# Fitting a small helical binder to a sigma-70 region 2 domain

The target is an RNA polymerase sigma-70 region 2 domain-containing protein from Sphingobacteriaceae. Sigma factors of this family help RNA polymerase recognise promoters. The binder is a 66-residue helical minibinder.

Target sequence: MHIDQIYIQYLKENDSKGIQLIYNKYARQIVTLIKQNNGSEDDGYDILQESLMDIYHMAHQRDFVLTTSFGSFLSLVCKRKWLNALKKKQREQVTNNEDELLYVEDKSYSEWEQMLLQIEKENHVMEMLGTLGQSCQDIIRRCLVEKQQERIAESLGITYAYLRKKKSECMSTLIKRVKESNIFKSLK

Starting design: MESLDEFLRRRFGMSPDEFFDLIYSTKDDPELQREIRKAFRSAIREYLKEQGIDDDQIRLIIFALS

Predicted structure:
């Protein structure tokens, strides 16, 4: 029995203070996970809530005992729910089920390692962004969080026409930096 | 090696700036604009793969461009 078994009990009893502790401790990393995997911040909170409801139901239907930390288990459930949500939008058949969740801990751990590798690859792009001129950094960082191009230009004090041209130039430089850095790392 | 500008001019006869202009000019026809964005993203993805950039990095770069 894992020391984190108390979190299962909080969910099972609908203990509002215990559930708030779960959100306080884990929500940011789960939301970050979903956002880095083509989700919105709202998707992250929705998936977290739906995952906690699934664990609640599992705990009521079975005497569920954690063999790993609650954080690792929760992240697994969230990841699988997110993947199923993407598959359902594509109208593919859903192959995931709750019985499978109880027996896939090693597979789930590998999925976490793959996600950490994805985060490392994205962080490398952000590091290379940090090597560009400040105007390029400002433009690209804004493009990551705002999609209305007129709003981006206005917030930076530039014209839309200038934004389009500069954005293309900045991205070409970023691509070159990422490519060159990847080649350098492979030569070690 | 071929730049993004050179690649897009070769494949589509359009610079990146001209693609952005086309996307902006079609804002009143959302279906057409969506198809143009889709073509632009696909072209950029093709270019990035030719440059040997990792798929996870490509995803972030395209997100920033679109």
């Amino acid at each position: 029995m894992h020391i984190d078994q108390i979190y299962i009990q909080y969910l099972k009893e609908n203990d509002s203070k215990g559930i708030q502790l779960i959100y306080n401790k884990y929500a940011r990393q789960i939301v970050t996970l979903i956002k880095q995997n083509n989700g919105s911040e709202d998707d992250g909170y929705d998936i977290l809530q739906e995952s906690l409801m699934d664990i609640y139901h599992m705990a009521h239907q079975r005497d569920f005992v954690l063999t790993t930390s609650f954080g690792s288990f929760l992240s697994l459930v969230c990841k699988r729910k997110w993947l199923n949500a993407l598959k359902k939008k594509q109208r593919e058949q859903v192959t995931n089920n709750e019985d499978e969740l109880l027996y896939v801990e090693d597979k789930s751990y590998s999925e976490w390692e793959q996600m950490l590798l994805q985060i490392e690859k994205e962080n490398h792009v952000m590091e290379m962004l940090g090597t560009l001129g400040q105007s390029c950094q400002d433009i690209i960082r804004r493009c990551l969080v705002e999609k209305q191009q007129e709003r981006i230009a206005e917030s930076l004090g530039i014209t839309y026409a200038y934004l389009r041209k500069k954005k293309s130039e900045c991205m070409s430089t970023l691509i070159k930096r990422v490519k060159e850095s990847n080649i350098f790392k492979s030569l070690k | 090696m071929e730049s993004l500008d050179e690649f897009l001019r070769r494949r589509f006869g359009m610079s990146p700036d001209e693609f952005f202009d086309l996307i902006y000019s079609t804002k009143d026809d959302p279906e057409l604009q969506r198809e143009i964005r889709k073509a632009f993203r696909s072209a950029i993805r093709e270019y990035l793969k030719e440059q040997g950039i990792d798929d996870d990095q490509i995803r972030l770069i395209i997100f920033a461009l679109s």

In the starting model, the binder's helix 2 lay along a basic stretch of the target. D17 and D21 each formed a salt bridge with the target's R164, F20 packed against R164, K167 and S168, and Y24 sat on E150 and Y160. Helix 4 supplied most of the greasy contact: L60, F63, A64 and L65 met a target surface that included V125, M126, L144 and M171. Between these regions, D54 and D56 faced the target's K121, Q57 reached K121, V125 and N182, and Q51 bonded to K179.

The structures are computed, and so is every effect described below, each judged from how a structure prediction model rated the interface; nothing was measured. Each variant was compared with the incumbent, the best design so far.

## Helix 2 and R164

The first variant carried D17Q. Model output for D17Q: greatly impaired binding to the target, so the starting design remained the incumbent. D17 had held a salt bridge with the target's R164, and the model could not settle on a reliable placement for the variant. Glutamine is polar but uncharged, so the loss of that charge pairing is a likely reason.

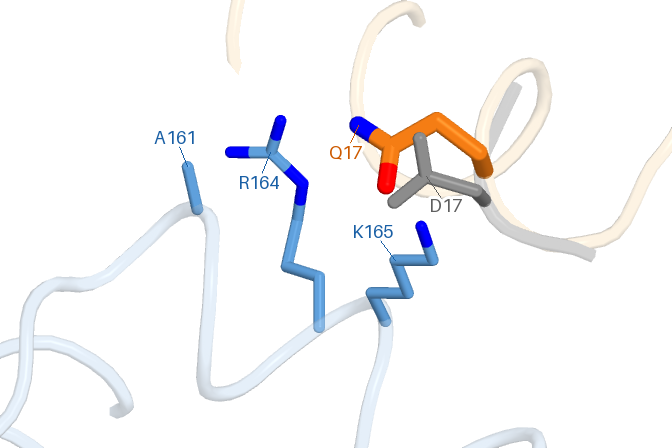
D17Q beside the target's A161, R164 and K165, laid onto the earlier design's pose, with the old side chain in gray, the new one in orange and the target's residues in blue. Each close-up shows one of several predicted models, with close polar atoms joined by dashes; the text goes by what most predictions agree on, which may be fewer bonds.

The next variant put serine at the same position. Tried D17S; binding to the target drops sharply, per model. The incumbent was kept. Again the salt bridge with the target's R164 was at stake, and again no trustworthy pose emerged. Serine is both shorter than aspartate and uncharged, which probably left R164 without its partner.

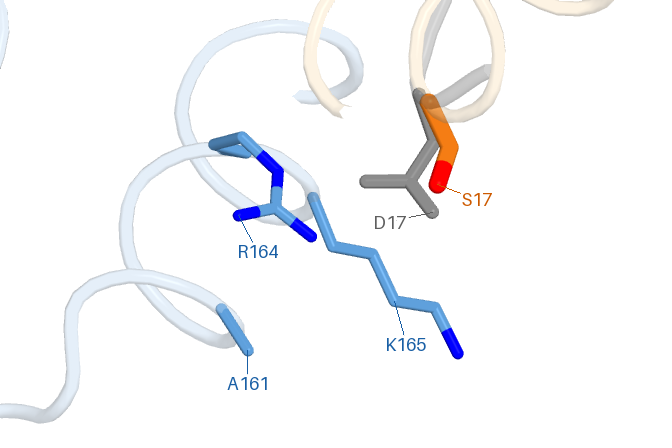
D17S beside the target's A161, R164 and K165, laid onto the earlier design's pose.

A triple variant followed: D21M on helix 2, I53V in the loop before helix 4, and D56T at the start of helix 4. In our computational screen, the trio was predicted to weaken binding severely, and it was not carried forward. D21 had packed against the target's R164 and paired with its charge, D56 had rested on Q118 and K121, and I53 had made only marginal contact with I175 and V178. The binder could not be placed with confidence. Two acidic side chains were lost near basic target residues, a plausible cause, but the edits cannot be separated.

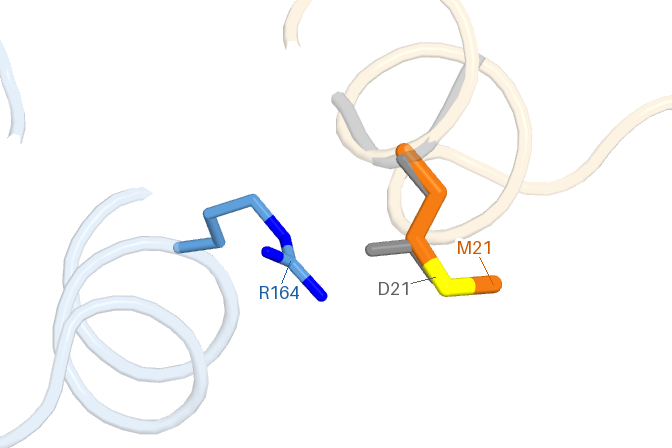
D21M beside the target's R164, laid onto the earlier design's pose.

## Helices 3 and 4, then position 21

The next variant paired L48W on helix 3 with F63M near the end of helix 4. It was built from the running best. Toward the target, it is by far the weaker binder in the model's estimate, and the incumbent stayed. L48 had packed on the target's I175, while F63 had covered L144 and K147 and made a backbone hydrogen bond to K147. With no dependable pose, the new contacts are unknown. Tryptophan is much bulkier than leucine, so crowding is possible, but F63M may be equally to blame.

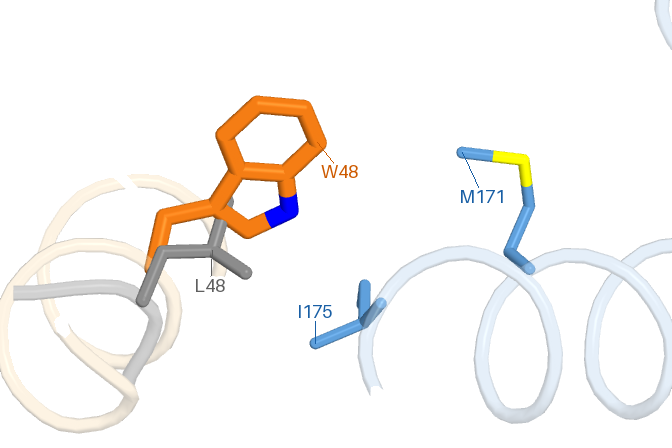
L48W beside the target's M171 and I175, laid onto the earlier design's pose.

Position 21 then came up alone, as D21E. For this binder, D21E helps binding by a large predicted margin, and it became the new incumbent. The contacts do not explain why: D21 had packed on the target's R164 and formed a salt bridge with it, whereas E21 showed only the packing. Glutamate does keep the negative charge that suits a basic neighbour, with a slightly longer side chain.

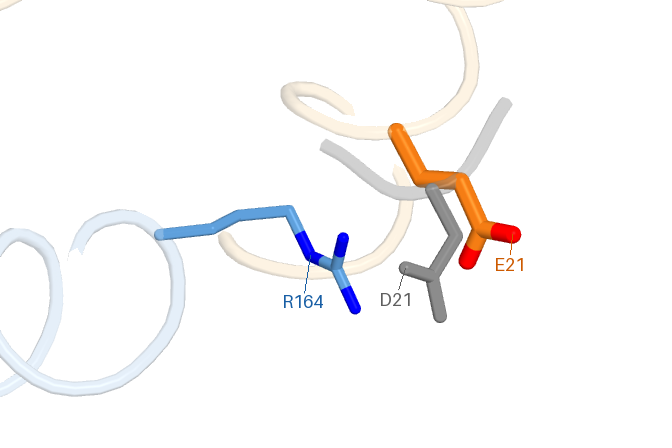
D21E beside the target's R164.

## The end of helix 4

Two helix 4 edits came next, R59S and A64M. Model output for R59S with A64M: improved binding to the target, and both edits were carried forward. A64 had touched the target's L144 and M171; M64 reached I140 and C143 as well. R59 had packed on L101, and S59 had no steady contact. Elsewhere, D56 gained a salt bridge with R80, L60 reached L76 and F63 reached L33, while Q57 lost a hydrogen bond to H124 and I61 lost its packing on M171. A larger nonpolar side chain at 64 probably suited this greasy patch, though the pair was never split.

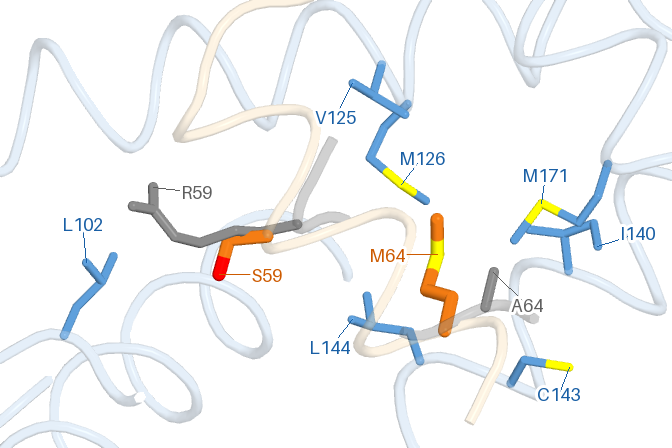
A64M and R59S, with the target's L102, V125, M126, I140, C143, L144 and M171.

The following variant combined M1S at the start of the chain with M64L and L65M on helix 4. Tried M1S, M64L and L65M; binding to the target rises, per model. All three entered the incumbent. L64 kept M64's packing on the target's I140, C143, L144 and M171 and added a backbone hydrogen bond to K167. M65 preserved L65's packing on M171 and its own backbone bond to K167. Against that, S1 almost lost the contact M1 had made with K179, and D56 gave up its salt bridge with R80. Leucine and methionine are both nonpolar, which fits the retained packing, but no single edit can claim the gain.

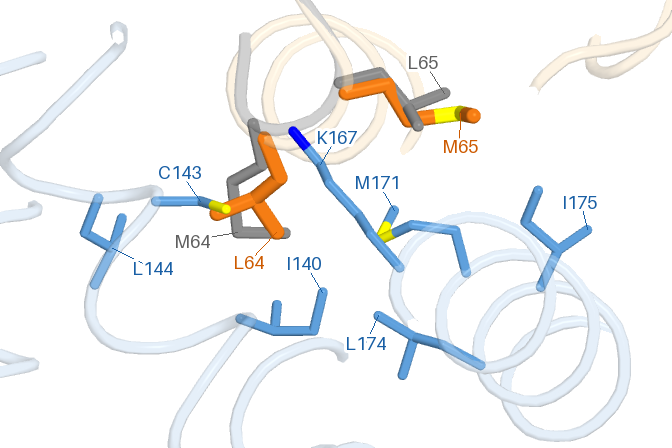
M64L and L65M beside the target's I140, C143, L144, K167, M171, L174 and I175.

## D17 and its neighbours

Next came M14K, in the loop before helix 2, together with D17S. In our computational screen, the pair was predicted to weaken binding drastically, so the incumbent was unchanged. M14 had made no steady contact with the target, while D17 now both packed on R164 and formed a salt bridge with it. The variant's pose was too uncertain to read. Losing the charge at 17 is again the simplest suspect, though M14K added a positive charge whose effect is unknown.

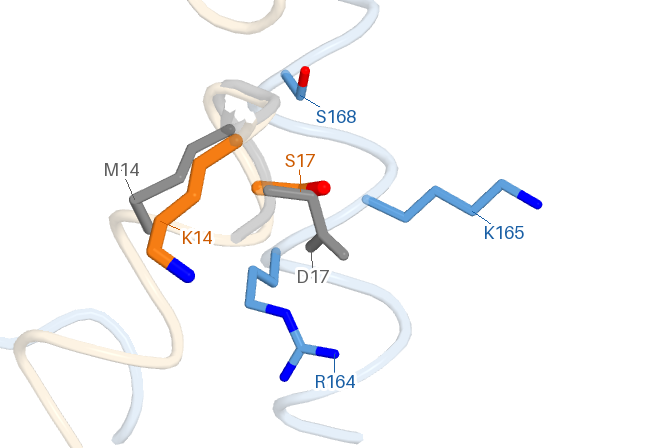
D17S and M14K near the target's R164, K165 and S168, laid onto the earlier design's pose.

D17S was then tested without a partner in the improved background. The variant was built from the running best. Toward the target, it is much the weaker binder, as modelled, and it was set aside. This time there was a pose to inspect, and it had shifted. S17 only grazed the target's S168, with both D17 contacts to R164 gone. Away from the edit, Q57 lost its hydrogen bond to the backbone of K121, L60 left L76 and F63 left K79. An uncharged serine cannot replace aspartate's salt bridge, and that loss may have loosened the wider fit.

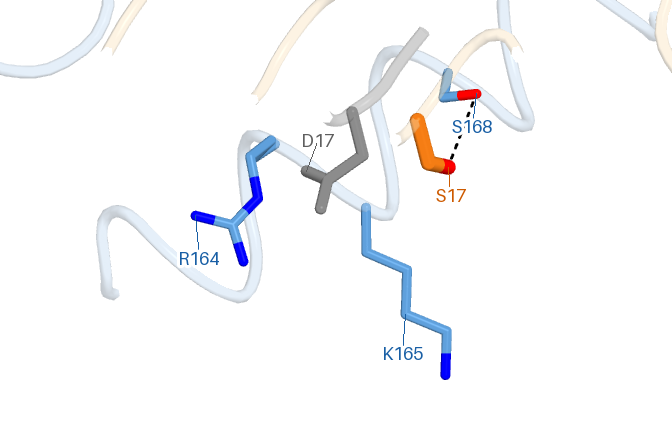
D17S beside the target's R164, K165 and S168.

The next variant changed three places: L4G on helix 1, plus D17H and E21L on helix 2. For this binder, the trio hinders binding very strongly, by prediction, and the incumbent held. D17 and E21 had each packed on the target's R164 and formed a salt bridge with it, while L4 had only skimmed S172 and I175. No firm pose was found. Leucine has no charge and histidine is not acidic, so R164 probably lost both partners, though L4G may have contributed.

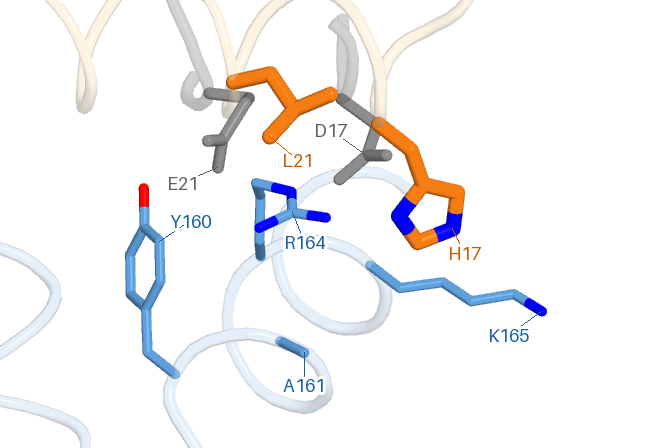
D17H and E21L beside the target's Y160, A161, R164 and K165, laid onto the earlier design's pose.

Another triple joined D17S and Y24D on helix 2 with L60A on helix 4. Model output for D17S, Y24D and L60A: heavily impaired binding to the target. None was kept. Besides D17's contacts with the target's R164, the edits touched Y24's packing on E150 and Y160 and L60's packing on L76, E122, V125 and M126. The model gave no reliable arrangement. D17S alone had already been damaging, so the other two edits cannot be judged here, although an aspartate facing E150 would place like charges together.

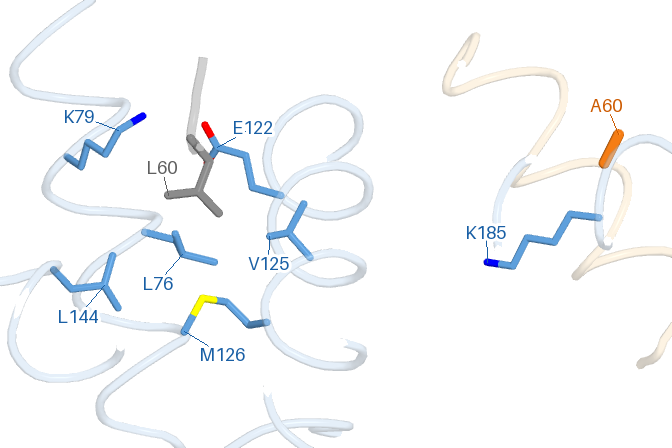
L60A beside the target's L76, K79, E122, V125, M126, L144 and K185, laid onto the earlier design's pose.

The pair D17S and L60A was also tried without the change at Y24. Tried D17S with L60A; binding to the target drops steeply, per model, and the incumbent remained. The same contacts were at risk, D17's with the target's R164 and L60's with L76, E122, V125 and M126, and the pose was once more unresolved. Alanine offers far less nonpolar surface than leucine, but D17S is sufficient to account for the fall.

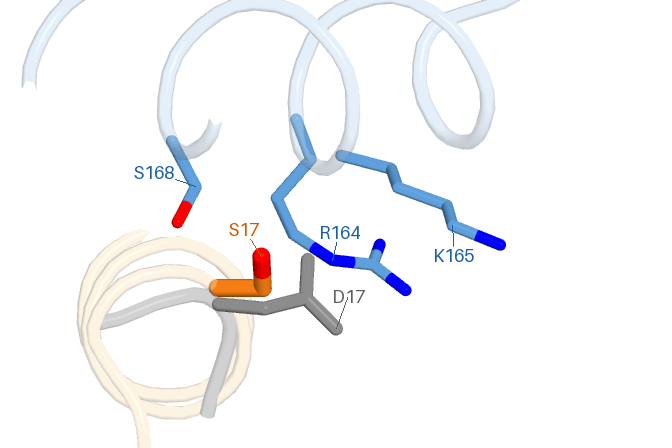
D17S beside the target's R164, K165 and S168, laid onto the earlier design's pose.

## F20 on helix 2

The next variant was F20D alone. In our computational screen, F20D was predicted to leave binding about unchanged, so it did not displace the incumbent. F20 had packed on the target's R164 and K167; D20 packed on R164 and formed a salt bridge with it. Meanwhile E21 lost both its packing and its salt bridge with R164, D17 lost its packing there, and I53 gained contact with V178. A new acidic partner for R164 may simply have offset the contacts lost nearby.

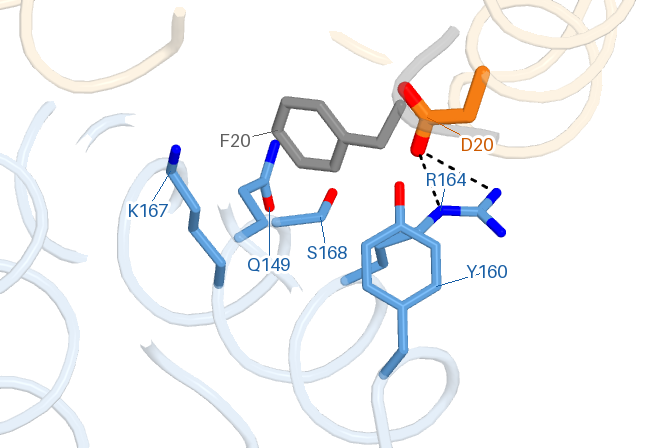
F20D beside the target's Q149, Y160, R164, K167 and S168.

## Position 57 on helix 4

Attention then moved to helix 4 with Q57Y. The variant was built from the running best. Toward the target, it is far the weaker binder, according to the model, and it was not adopted. Q57 had hydrogen-bonded to the backbone of the target's K121 and to N182, while packing on K121 and V125. No confident placement replaced that network. Tyrosine is larger and aromatic, so it may not fit a spot that had held glutamine.

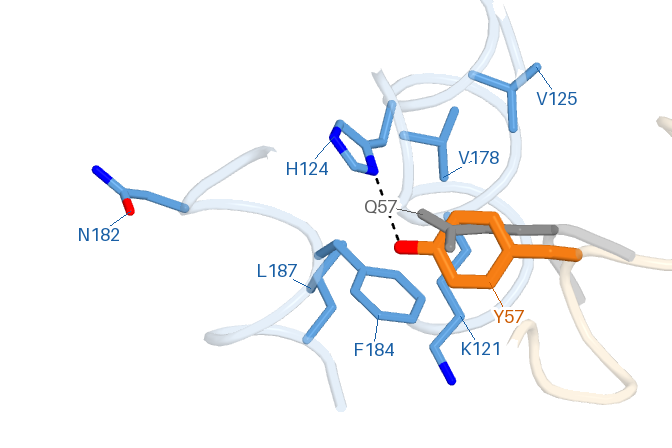
Q57Y beside the target's K121, H124, V125, V178, N182, F184 and L187.

Q57E was next, joined by F63K. For this binder, Q57E with F63K hinders binding, on the model's reckoning, and the incumbent stood. E57 kept its packing on the target's K121 and V125 and its bond to N182, and gained one to H124, but lost the bond to K121's backbone. F63 had packed on L33, K79 and L144; K63 had no steady contact. L60 also lost L76 and L64 lost C143, despite a new salt bridge between the binder's K27 and the target's E150 and new packing of I61 on V125. A charged lysine is a poor match for a nonpolar patch that also includes a lysine, but the share of each edit is unresolved.

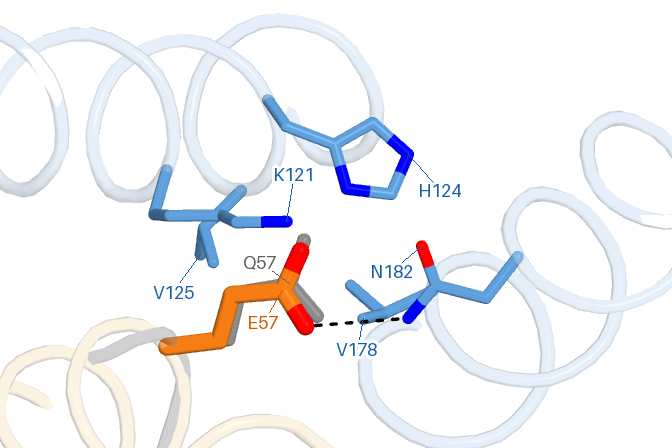
Q57E beside the target's K121, H124, V125, V178 and N182.

Another variant combined P16S on helix 2 with Q57A and M65E on helix 4. Model output for P16S, Q57A and M65E: profoundly impaired binding to the target, leaving the incumbent in place. P16 had barely met the target's S168, Q57 had its bonds to K121's backbone and N182, and M65 had packed on M171 with a backbone bond to K167. The pose could not be trusted. Alanine cannot make glutamine's side-chain hydrogen bonds, and glutamate is a poor nonpolar partner for M171; either change could have mattered.

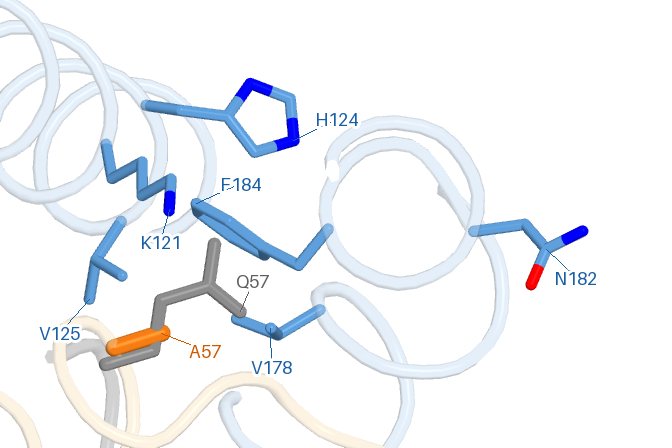
Q57A beside the target's K121, H124, V125, V178, N182 and F184.

## Positions 20 and 59

F20D returned in the next variant, now with S59R, which restored the starting residue at 59. Tried F20D with S59R; binding to the target drops, per model, and the incumbent was retained. D20 packed on the target's R164, this time without a salt bridge. D17 lost its packing on R164, and Y24 lost E150 and Y160. R59 only brushed Q118, where S59 had only brushed R80. Since F20D alone had been about neutral, the added arginine is the likelier source of the drop in this pairing, though the contacts do not show how.

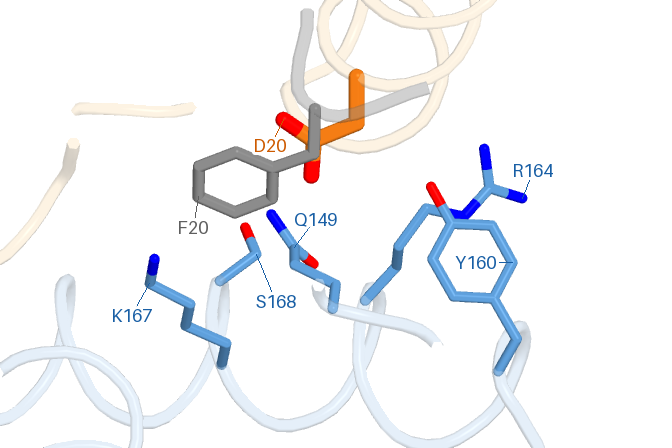
F20D beside the target's Q149, Y160, R164, K167 and S168.

## The design that came out best

The best design overall was therefore the incumbent set by M1S, M64L and L65M, which also carried D21E and R59S. It was predicted to bind far better than the starting design, with a confidently modelled interface.

Final design: SESLDEFLRRRFGMSPDEFFELIYSTKDDPELQREIRKAFRSAIREYLKEQGIDDDQISLIIFLMS

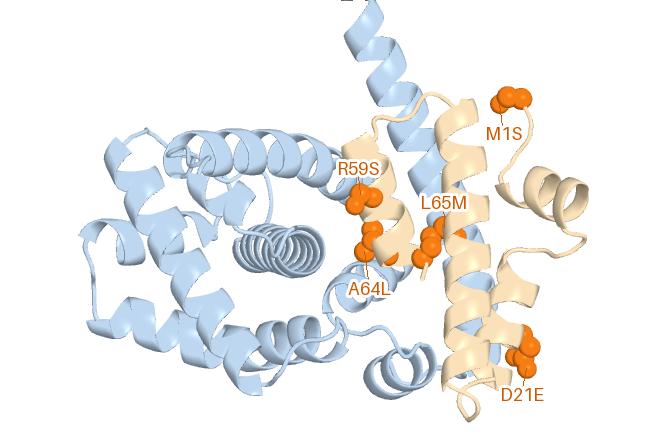
The whole final complex, with the target in pale blue, the binder in pale orange and the side chains that differ from the start shown as orange spheres.

## What this target wants from a binder

The predictions favor acidic side chains on helix 2 facing the target's R164. The clearest case is position 17: aspartate was never successfully replaced, and serine alone was strongly unfavorable in two backgrounds. At 21, glutamate was favored over aspartate, while methionine and leucine appeared only in failing combinations. Position 20 seems more tolerant, since phenylalanine and aspartate scored about alike.

On helix 4, the predictions favor nonpolar side chains against I140, C143, L144 and M171. Methionine and then leucine at 64 came with gains, though always alongside other edits. Keeping L60, F63 and a nonpolar residue at 65 is sensible, but those positions were never tested alone. Glutamine at 57 looks valuable for its hydrogen bonds near K121 and N182: tyrosine alone was strongly disfavored, and alanine and glutamate fared poorly in company.

The things to avoid, as far as the model can tell, are removing the charge at 17, putting a bulky aromatic at 57, and restoring arginine at 59, at least alongside F20D. Placing charge at 63 or 65 is also doubtful, though neither was isolated. Whether any of these designs truly binds remains unknown.